Fitting a helical minibinder to a winged helix-turn-helix protein

How does a small protein grip a surface crowded with arginine? The site on this target, a winged helix-turn-helix protein from Halomonas, spreads across helices and loops and carries plenty of positive charge. Charged side chains are comfortable in water, so a binder that covers them has to offer something in return. Every structure and binding outcome here is computed, not measured.

The target sequence: MKKRFVAPLTEPEQQTLTSAYHHGEKRALRRRAHAILLSDQGHTINQISEILQVRRDAVSRWFKQWEVSGFDGLIHSRPSVTKRTGDGNGHTSV

The starting binder, 87 residues long: HSAEEMARIYRNFLRQLRRIAENRRLPARTRIALAHALVDDAVNEIDDSGLSDAEAQRLENLIERDFSEAERRLERELAEEERRARQ

In silico complex, binder last:
């Protein structure tokens, strides 16, 4: 089974991501927020990759980071929950 | 010039990614965490650069490519480490 969509966003989540997409100061944050919003709108990872001109594996990683850490997972790159790592790098925890 | 800036950022990222990935004194899980932090540092450096949006996007795609390859290898090492630890 291919699960290529984020879970349906709550209204607060939609508002946070929309603000980040429109007003985020970092290019990467704007792009990652846009990818999550597109998935909530029904776009597959392949379609998002084409729309945003980014690699599919990056989109897949952003989905995992969102699922594990919510919005903070889009600001900071973190290991996915399925690859449980130690708490070795405090930078990734901020 | 922007080409020099792109090359400097990318070369520094690759050098540090290789150093992390090859540091066998550290568990694979630690190396994975360090590689993720390195990606954060690289993305922040690109955002703070004078690169255009198109240049930044291209550089981020290269970084994501190399990171994904390294992460895949490190994840295989992690799985082997965990298997040995359970046996």
């Amino acid at each position: 089974m291919k699960k290529r969509f984020v879970a349906p966003l709550t209204e607060p989540e939609q508002q946070t991501l929309t603000s980040a997409y429109h007003h985020g100061e970092k290019r990467a944050l704007r792009r990652r927020a846009h990818a999550i919003l597109l998935s909530d709108q029904g776009h597959t990872i392949n379609q998002i990759s084409e729309i945003l001109q980014v690699r599919r594996d990056a989109v897949s990683r952003w989905f995992k980071q969102w699922e594990v850490s919510g919005f903070d997972g889009l600001i900071h790159s973190r290991p996915s929950v399925t690859k449980r790592t130690g708490d070795g790098n405090g930078h990734t925890s901020v | 010039h922007s080409a020099e800036e792109m090359a400097r950022i990318y070369r520094n990222f690759l050098r540090q990614l290789r150093r992390i990935a090859e540091n066998r004194r550290l568990p694979a899980r630690t190396r994975i965490a360090l590689a993720h932090a390195l990606v954060d540092d690289a993305v922040n450096e690109i955002d703070d650069s004078g690169l255009s949006d198109a240049e930044a996007q291209r550089l981020e795609n290269l970084i994501e490519r190399d990171f994904s390859e390294a992460e895949r290898r490190l994840e295989r090492e992690l799985a082997e480490e965990e298997r040995r630890a359970r046996q």

Each trial makes substitutions in the binder and is compared with the current lead, the best design up to that point.

Gain, loss or no change from tyrosine in place of His36? A predicted gain, and the variant becomes the current lead. The starting design has no reliable bound pose, whereas Tyr36, on the binder's second helix, lies against the target's Arg61, Ser77, Arg78 and Pro79. Its larger ring probably gives the arginines and proline a good surface to rest on.

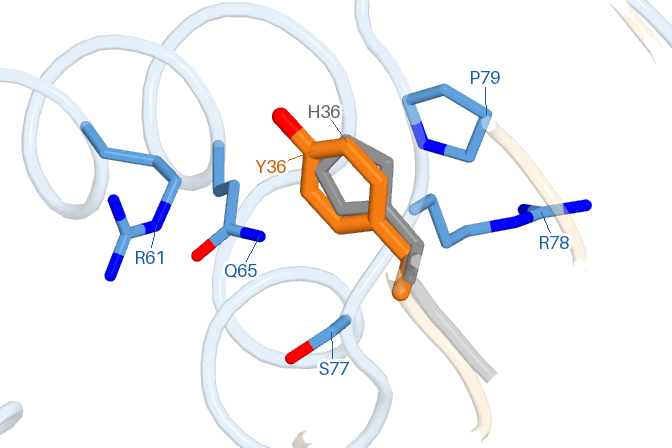
Tyrosine in place of His36 near the target's Arg61, Ser77, Arg78 and Pro79, with the old side chain gray, the new one orange and target residues blue. Only one of the repeated predictions is pictured each time, with dashes for its possible hydrogen bonds; the discussion ignores those that don't recur across predictions.

Is it harmful or helpful to put asparagine in place of Gln57, glutamine in place of Ser68 and methionine in place of Leu78? Harmful, the prediction says, so the lead stays. All three sit on the third helix. Gln57 had hydrogen-bonded to the target backbone at Leu52 and Gln53, and Ser68 to the target's Asp57, while Leu78 had no lasting contact. The variant has no dependable pose, and no single substitution can be blamed.

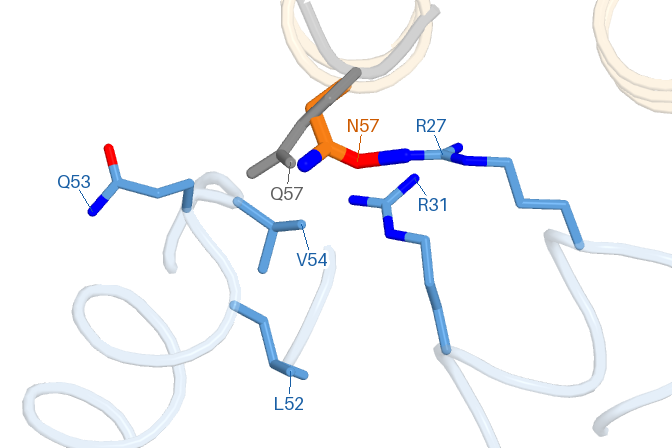
Asparagine in place of Gln57, with the target's Leu52, Gln53 and Val54.

Does histidine in place of Leu34 make this a weaker binder? No, predicted binding is about the same, and leucine stays. Neither side chain keeps contact with the target from this spot on the second helix, which may explain the indifference.

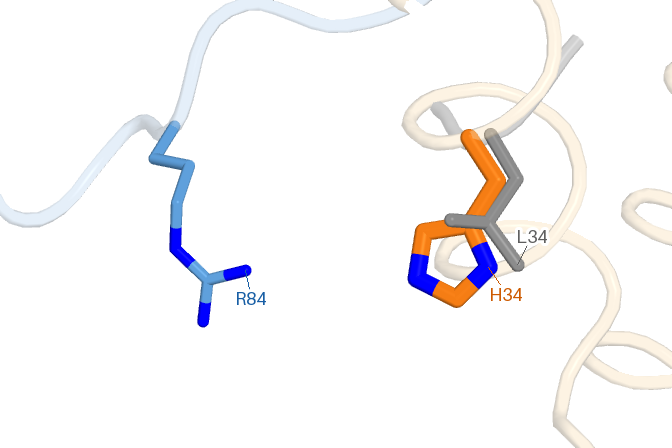
Histidine in place of Leu34, with the target's Arg84.

Gain, loss or no change from glycine in place of Leu34, alanine in place of Gln57 and serine in place of Arg65? A large predicted loss, with no trustworthy pose, and the set is dropped. Alanine cannot make Gln57's hydrogen bonds, serine is much shorter than the arginine that lay against the target's Arg55, and glycine tends to loosen helices. Any of these could contribute.

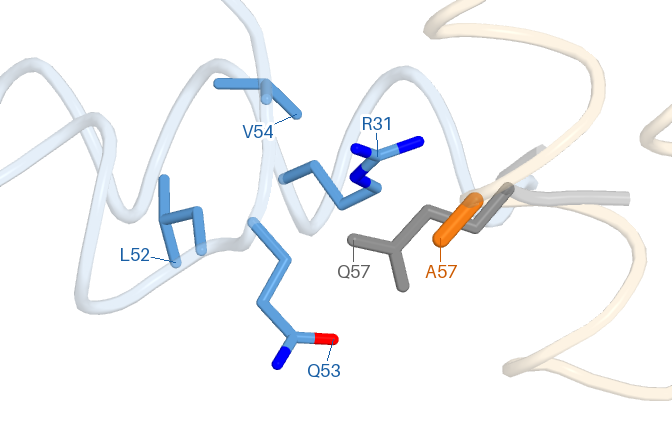
Alanine in place of Gln57, with the target's Arg31, Leu52 and Gln53.

Is leucine in place of Val39 harmful or helpful? Very helpful, by the prediction, and it joins the lead. Valine had no regular contact from this second-helix position. Leucine grazes the target's Arg61 and Ser77, and the binder's Gln57 now rests against the target's Arg31. That seems little for so large a gain, so leucine's greater liking for helices may also matter.

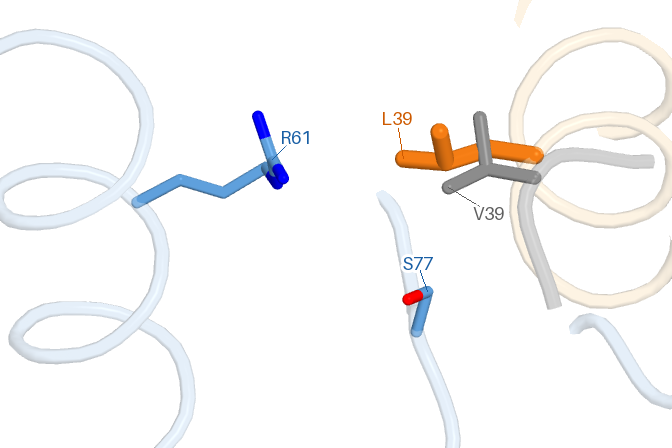
Leucine in place of Val39, with the target's Arg61 and Ser77.

Does aspartate in place of Glu64 weaken the binder? Yes, it is predicted to be weaker, and glutamate stays. Both acids, on the third helix, touch the target's Ala58 and form a salt bridge with its Arg61. The binder's Gln57 even picks up a hydrogen bond to the target's Leu52 backbone, so the contacts do not explain the loss.

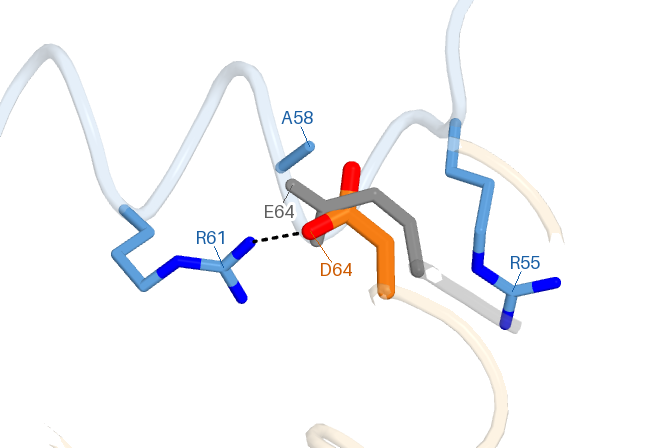
Aspartate in place of Glu64, with the target's Arg55, Ala58 and Arg61.

Gain, loss or no change from methionine in place of Tyr36 and arginine in place of Gln57? Essentially no predicted change, and neither is kept. Methionine only brushes the target's Arg61, Ser77 and Arg78, and misses its Pro79. Arginine rests on the target's Gln53 without glutamine's hydrogen bonds to that residue and Arg31. The pose shifts, moving a hydrogen bond from the binder's Asp47 from the target's Arg27 backbone to Ala28, and the new fit may offset the losses.

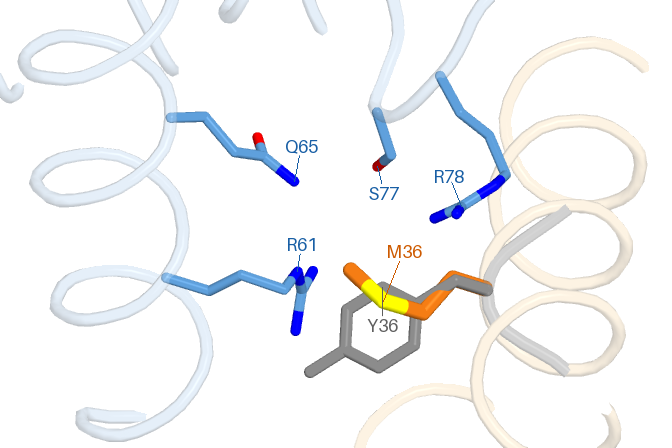
Methionine in place of Tyr36 near the target's Arg61, Ser77 and Arg78, with the old binder laid onto the new pose.

Is phenylalanine in place of Tyr36, with arginine in place of Glu64, harmful or helpful? Very harmful in the prediction, with no credible pose, so the lead stands. Phenylalanine keeps the ring but lacks the hydroxyl, while arginine puts a positive charge where glutamate paired with the target's Arg61. Repulsion is the likelier culprit, though this trial cannot separate the two.

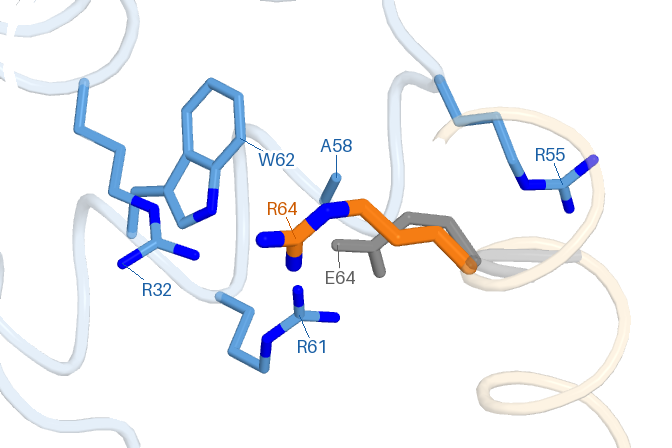
Arginine in place of Glu64 near the target's Arg55, Ala58 and Arg61, with the variant laid onto the earlier pose.

Do threonine in place of Gln57, aspartate in place of Glu64 and threonine in place of Ser68 make a weaker binder? No, a stronger one is predicted, and all three are kept. Thr57 trades glutamine's hydrogen bonds for one to the target's Arg27 and rests on its Gln53. Asp64 bridges both Arg55 and Arg61 of the target, despite nearing the like-charged Asp57 there. Thr68 touches that aspartate without serine's hydrogen bond. The binder's Asn61 also gains a hold on the target's Arg55, while its Asp47 loses a salt bridge to Arg27. Aspartate alone was a setback, so its value appears to depend on its neighbors.

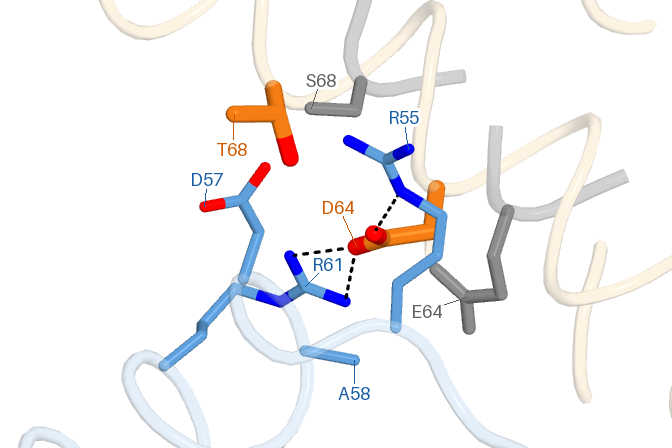
Aspartate in place of Glu64 and threonine in place of Ser68, with the target's Arg55, Asp57, Ala58 and Arg61.

Gain, loss or no change from arginine in place of Leu34 and leucine in place of Val43? A computed gain, and both enter the lead. Position 34 still has no sustained contact, and Leu43, also on the second helix, skims the target's Ala28 and Arg32 as valine did. The binder's Glu60 newly lies against the target's Arg27, but the contacts do not show which substitution helps.

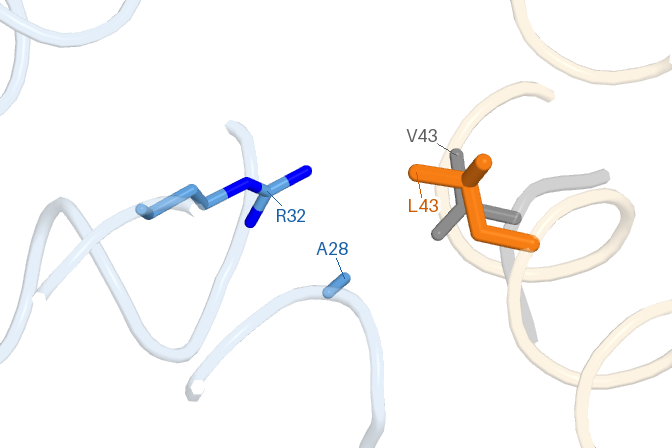
Leucine in place of Val43, with the target's Ala28 and Arg32.

Is valine in place of Ala56 harmful or helpful? Markedly harmful, as modelled, so alanine stays. Both touch the target's Arg27 from the third helix, but with valine the binder's Thr57 and Glu60 lose hold of that arginine. New interactions from the binder's Asp47 and Thr68 do not compensate. The branched side chain may crowd Arg27 away from its partners.

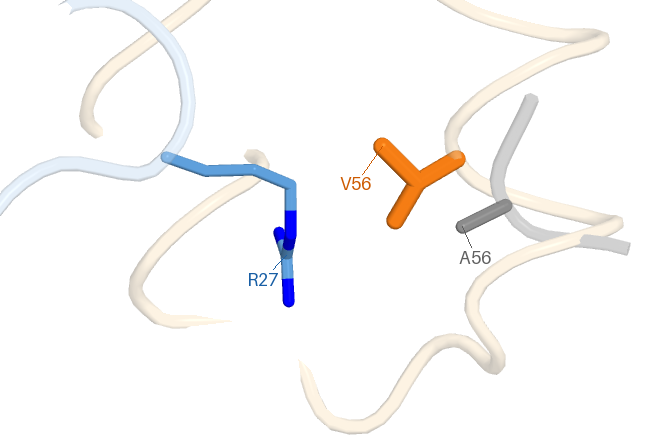
Valine in place of Ala56, with the target's Arg27.

Does tryptophan in place of Asp40 weaken the binder? Yes, it is predicted to be far weaker and is discarded. From the second helix, aspartate touches the target's His76 and hydrogen-bonds to both the side chain and backbone of its Ser77. Tryptophan covers these residues and Ile75 but makes neither bond, and the binder's Ile32 leaves the target's Pro79. Bulk seems a poor trade for polar pairing on this loop.

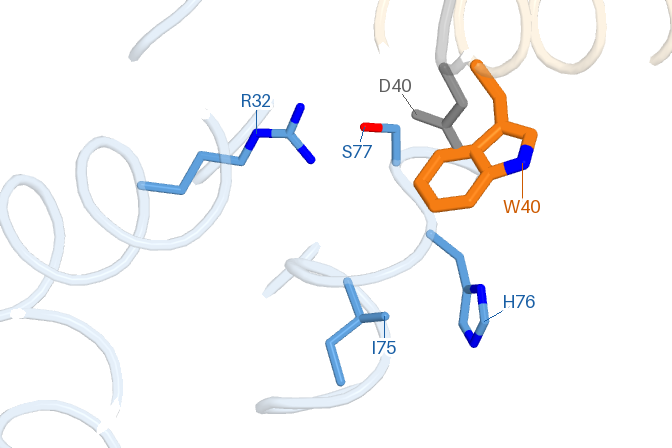
Tryptophan in place of Asp40, with the target's Ile75, His76 and Ser77.

Gain, loss or no change from glutamate in place of Tyr36? A large computed loss, so tyrosine stays. Glutamate touches only the target's Arg78, without a salt bridge, giving up Arg61, Ser77 and Pro79. The binder's Ile32 also loses that proline. Despite the nearby arginines, this position seems to need packing surface more than negative charge.

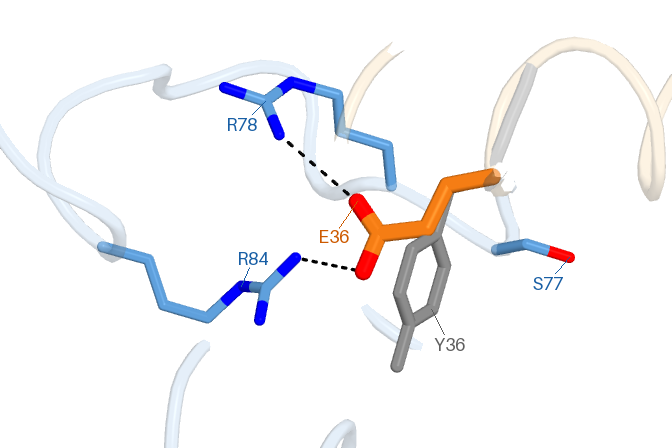
Glutamate in place of Tyr36 near the target's Ser77 and Arg78, with the old binder laid onto the new pose.

Is valine in place of Glu60 harmful or helpful? Strongly harmful, by the prediction, and it is not kept. From the third helix, glutamate forms salt bridges with the target's Arg27 and Arg31, whereas valine just brushes Arg31. The binder's Asp47 picks up Arg27 and its Thr57 switches to Arg31, but these seem unable to replace one acid serving both.

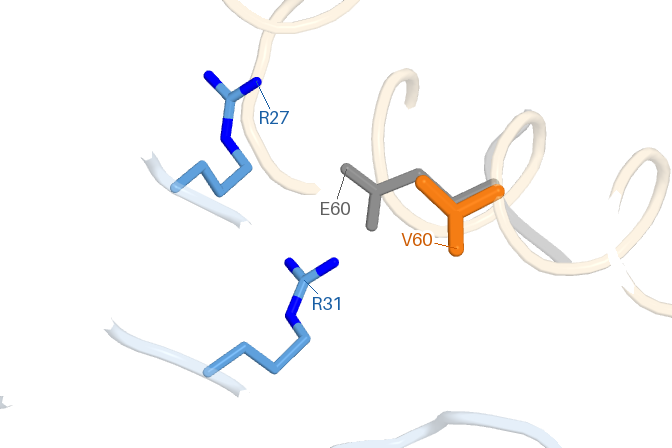
Valine in place of Glu60, with the target's Arg27 and Arg31.

Do glutamate in place of Leu43 and glycine in place of Asp64 make a weaker binder? Yes, a much weaker one is predicted, and the lead is unchanged. Glu43 gains a salt bridge to the target's Arg32, but Gly64 gives up those to its Arg55 and Arg61 and may loosen the helix. That plausibly outweighs the new bridge, though neither substitution is tested alone.

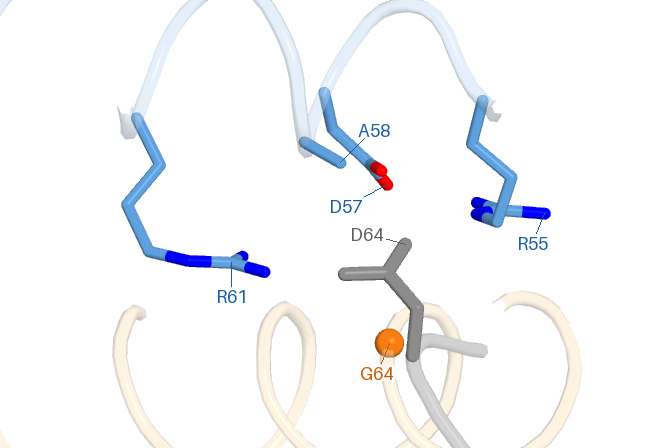
Glycine in place of Asp64, with the target's Arg55, Asp57, Ala58 and Arg61.

Gain, loss or no change from valine in place of Asp64? A large predicted loss, so aspartate stays. Valine makes only glancing contact and bridges neither of the target's Arg55 and Arg61. Contacts shift elsewhere too, with the binder's Tyr36 leaving Arg61. The acid's salt bridges appear well worth its closeness to the target's Asp57.

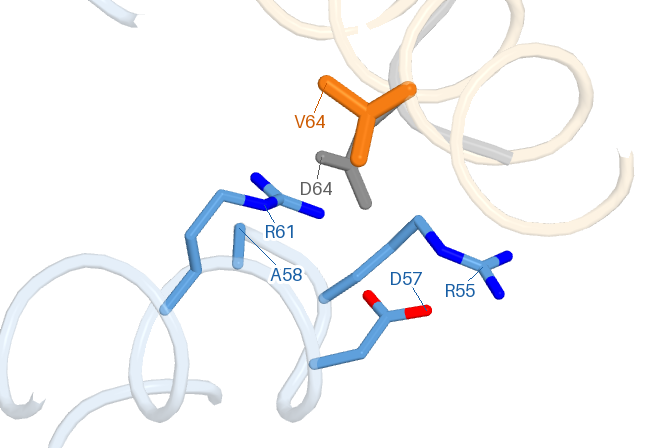
Valine in place of Asp64, with the target's Arg55, Asp57, Ala58 and Arg61.

Is aspartate in place of Asn44, with isoleucine in place of Thr57, harmful or helpful? Harmful, in the model, and neither is kept. Asp44, on the second helix, turns a faint contact with the target's Lys26 into a salt bridge. Ile57 still touches the target's Gln53 but cannot hydrogen-bond to its Arg27, which passes from the binder's Glu60 to Asp47. That rearrangement may be the cost, though the two substitutions are not separated.

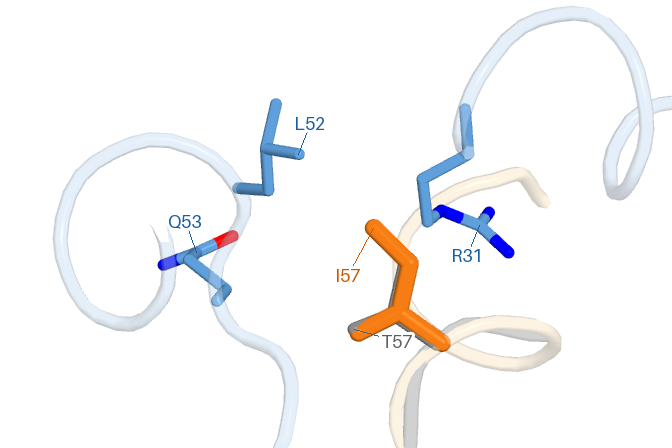
Isoleucine in place of Thr57 near the target's Arg31, Leu52 and Gln53, with the old binder laid onto the new pose.

The best design overall carries Arg34, Tyr36, Leu39, Leu43, Thr57, Asp64 and Thr68. It is predicted to bind far better than the start, with a confidently modelled interface.

Its sequence: HSAEEMARIYRNFLRQLRRIAENRRLPARTRIARAYALLDDALNEIDDSGLSDAEATRLENLIDRDFTEAERRLERELAEEERRARQ

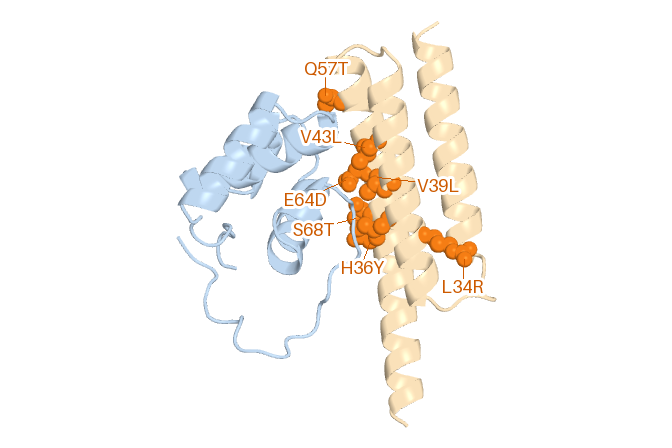
The whole final complex, with the target pale blue, the binder pale orange and side chains that differ from the start as orange spheres.

So what does this target want? On the binder's second helix, the predictions favor tyrosine at 36 to lie against the target's Arg61 and its loop from Ser77 to Pro79, leucine over valine at 39, and aspartate at 40 to hydrogen-bond with that serine. On the third helix, they favor glutamate at 60 for the target's Arg27 and Arg31, and a small alanine at 56. They also favor an acid at 64 for the target's Arg61, with aspartate preferred only in the company of threonines at 57 and 68, where it reaches the target's Arg55 too.

The predictions argue against tryptophan at 40, glutamate at 36, and valine at 56, 60 or 64. They also caution against adding acids just because the site is positive, since the variants with new salt bridges from 43 or 44 fare worse when they also give up established polar contacts.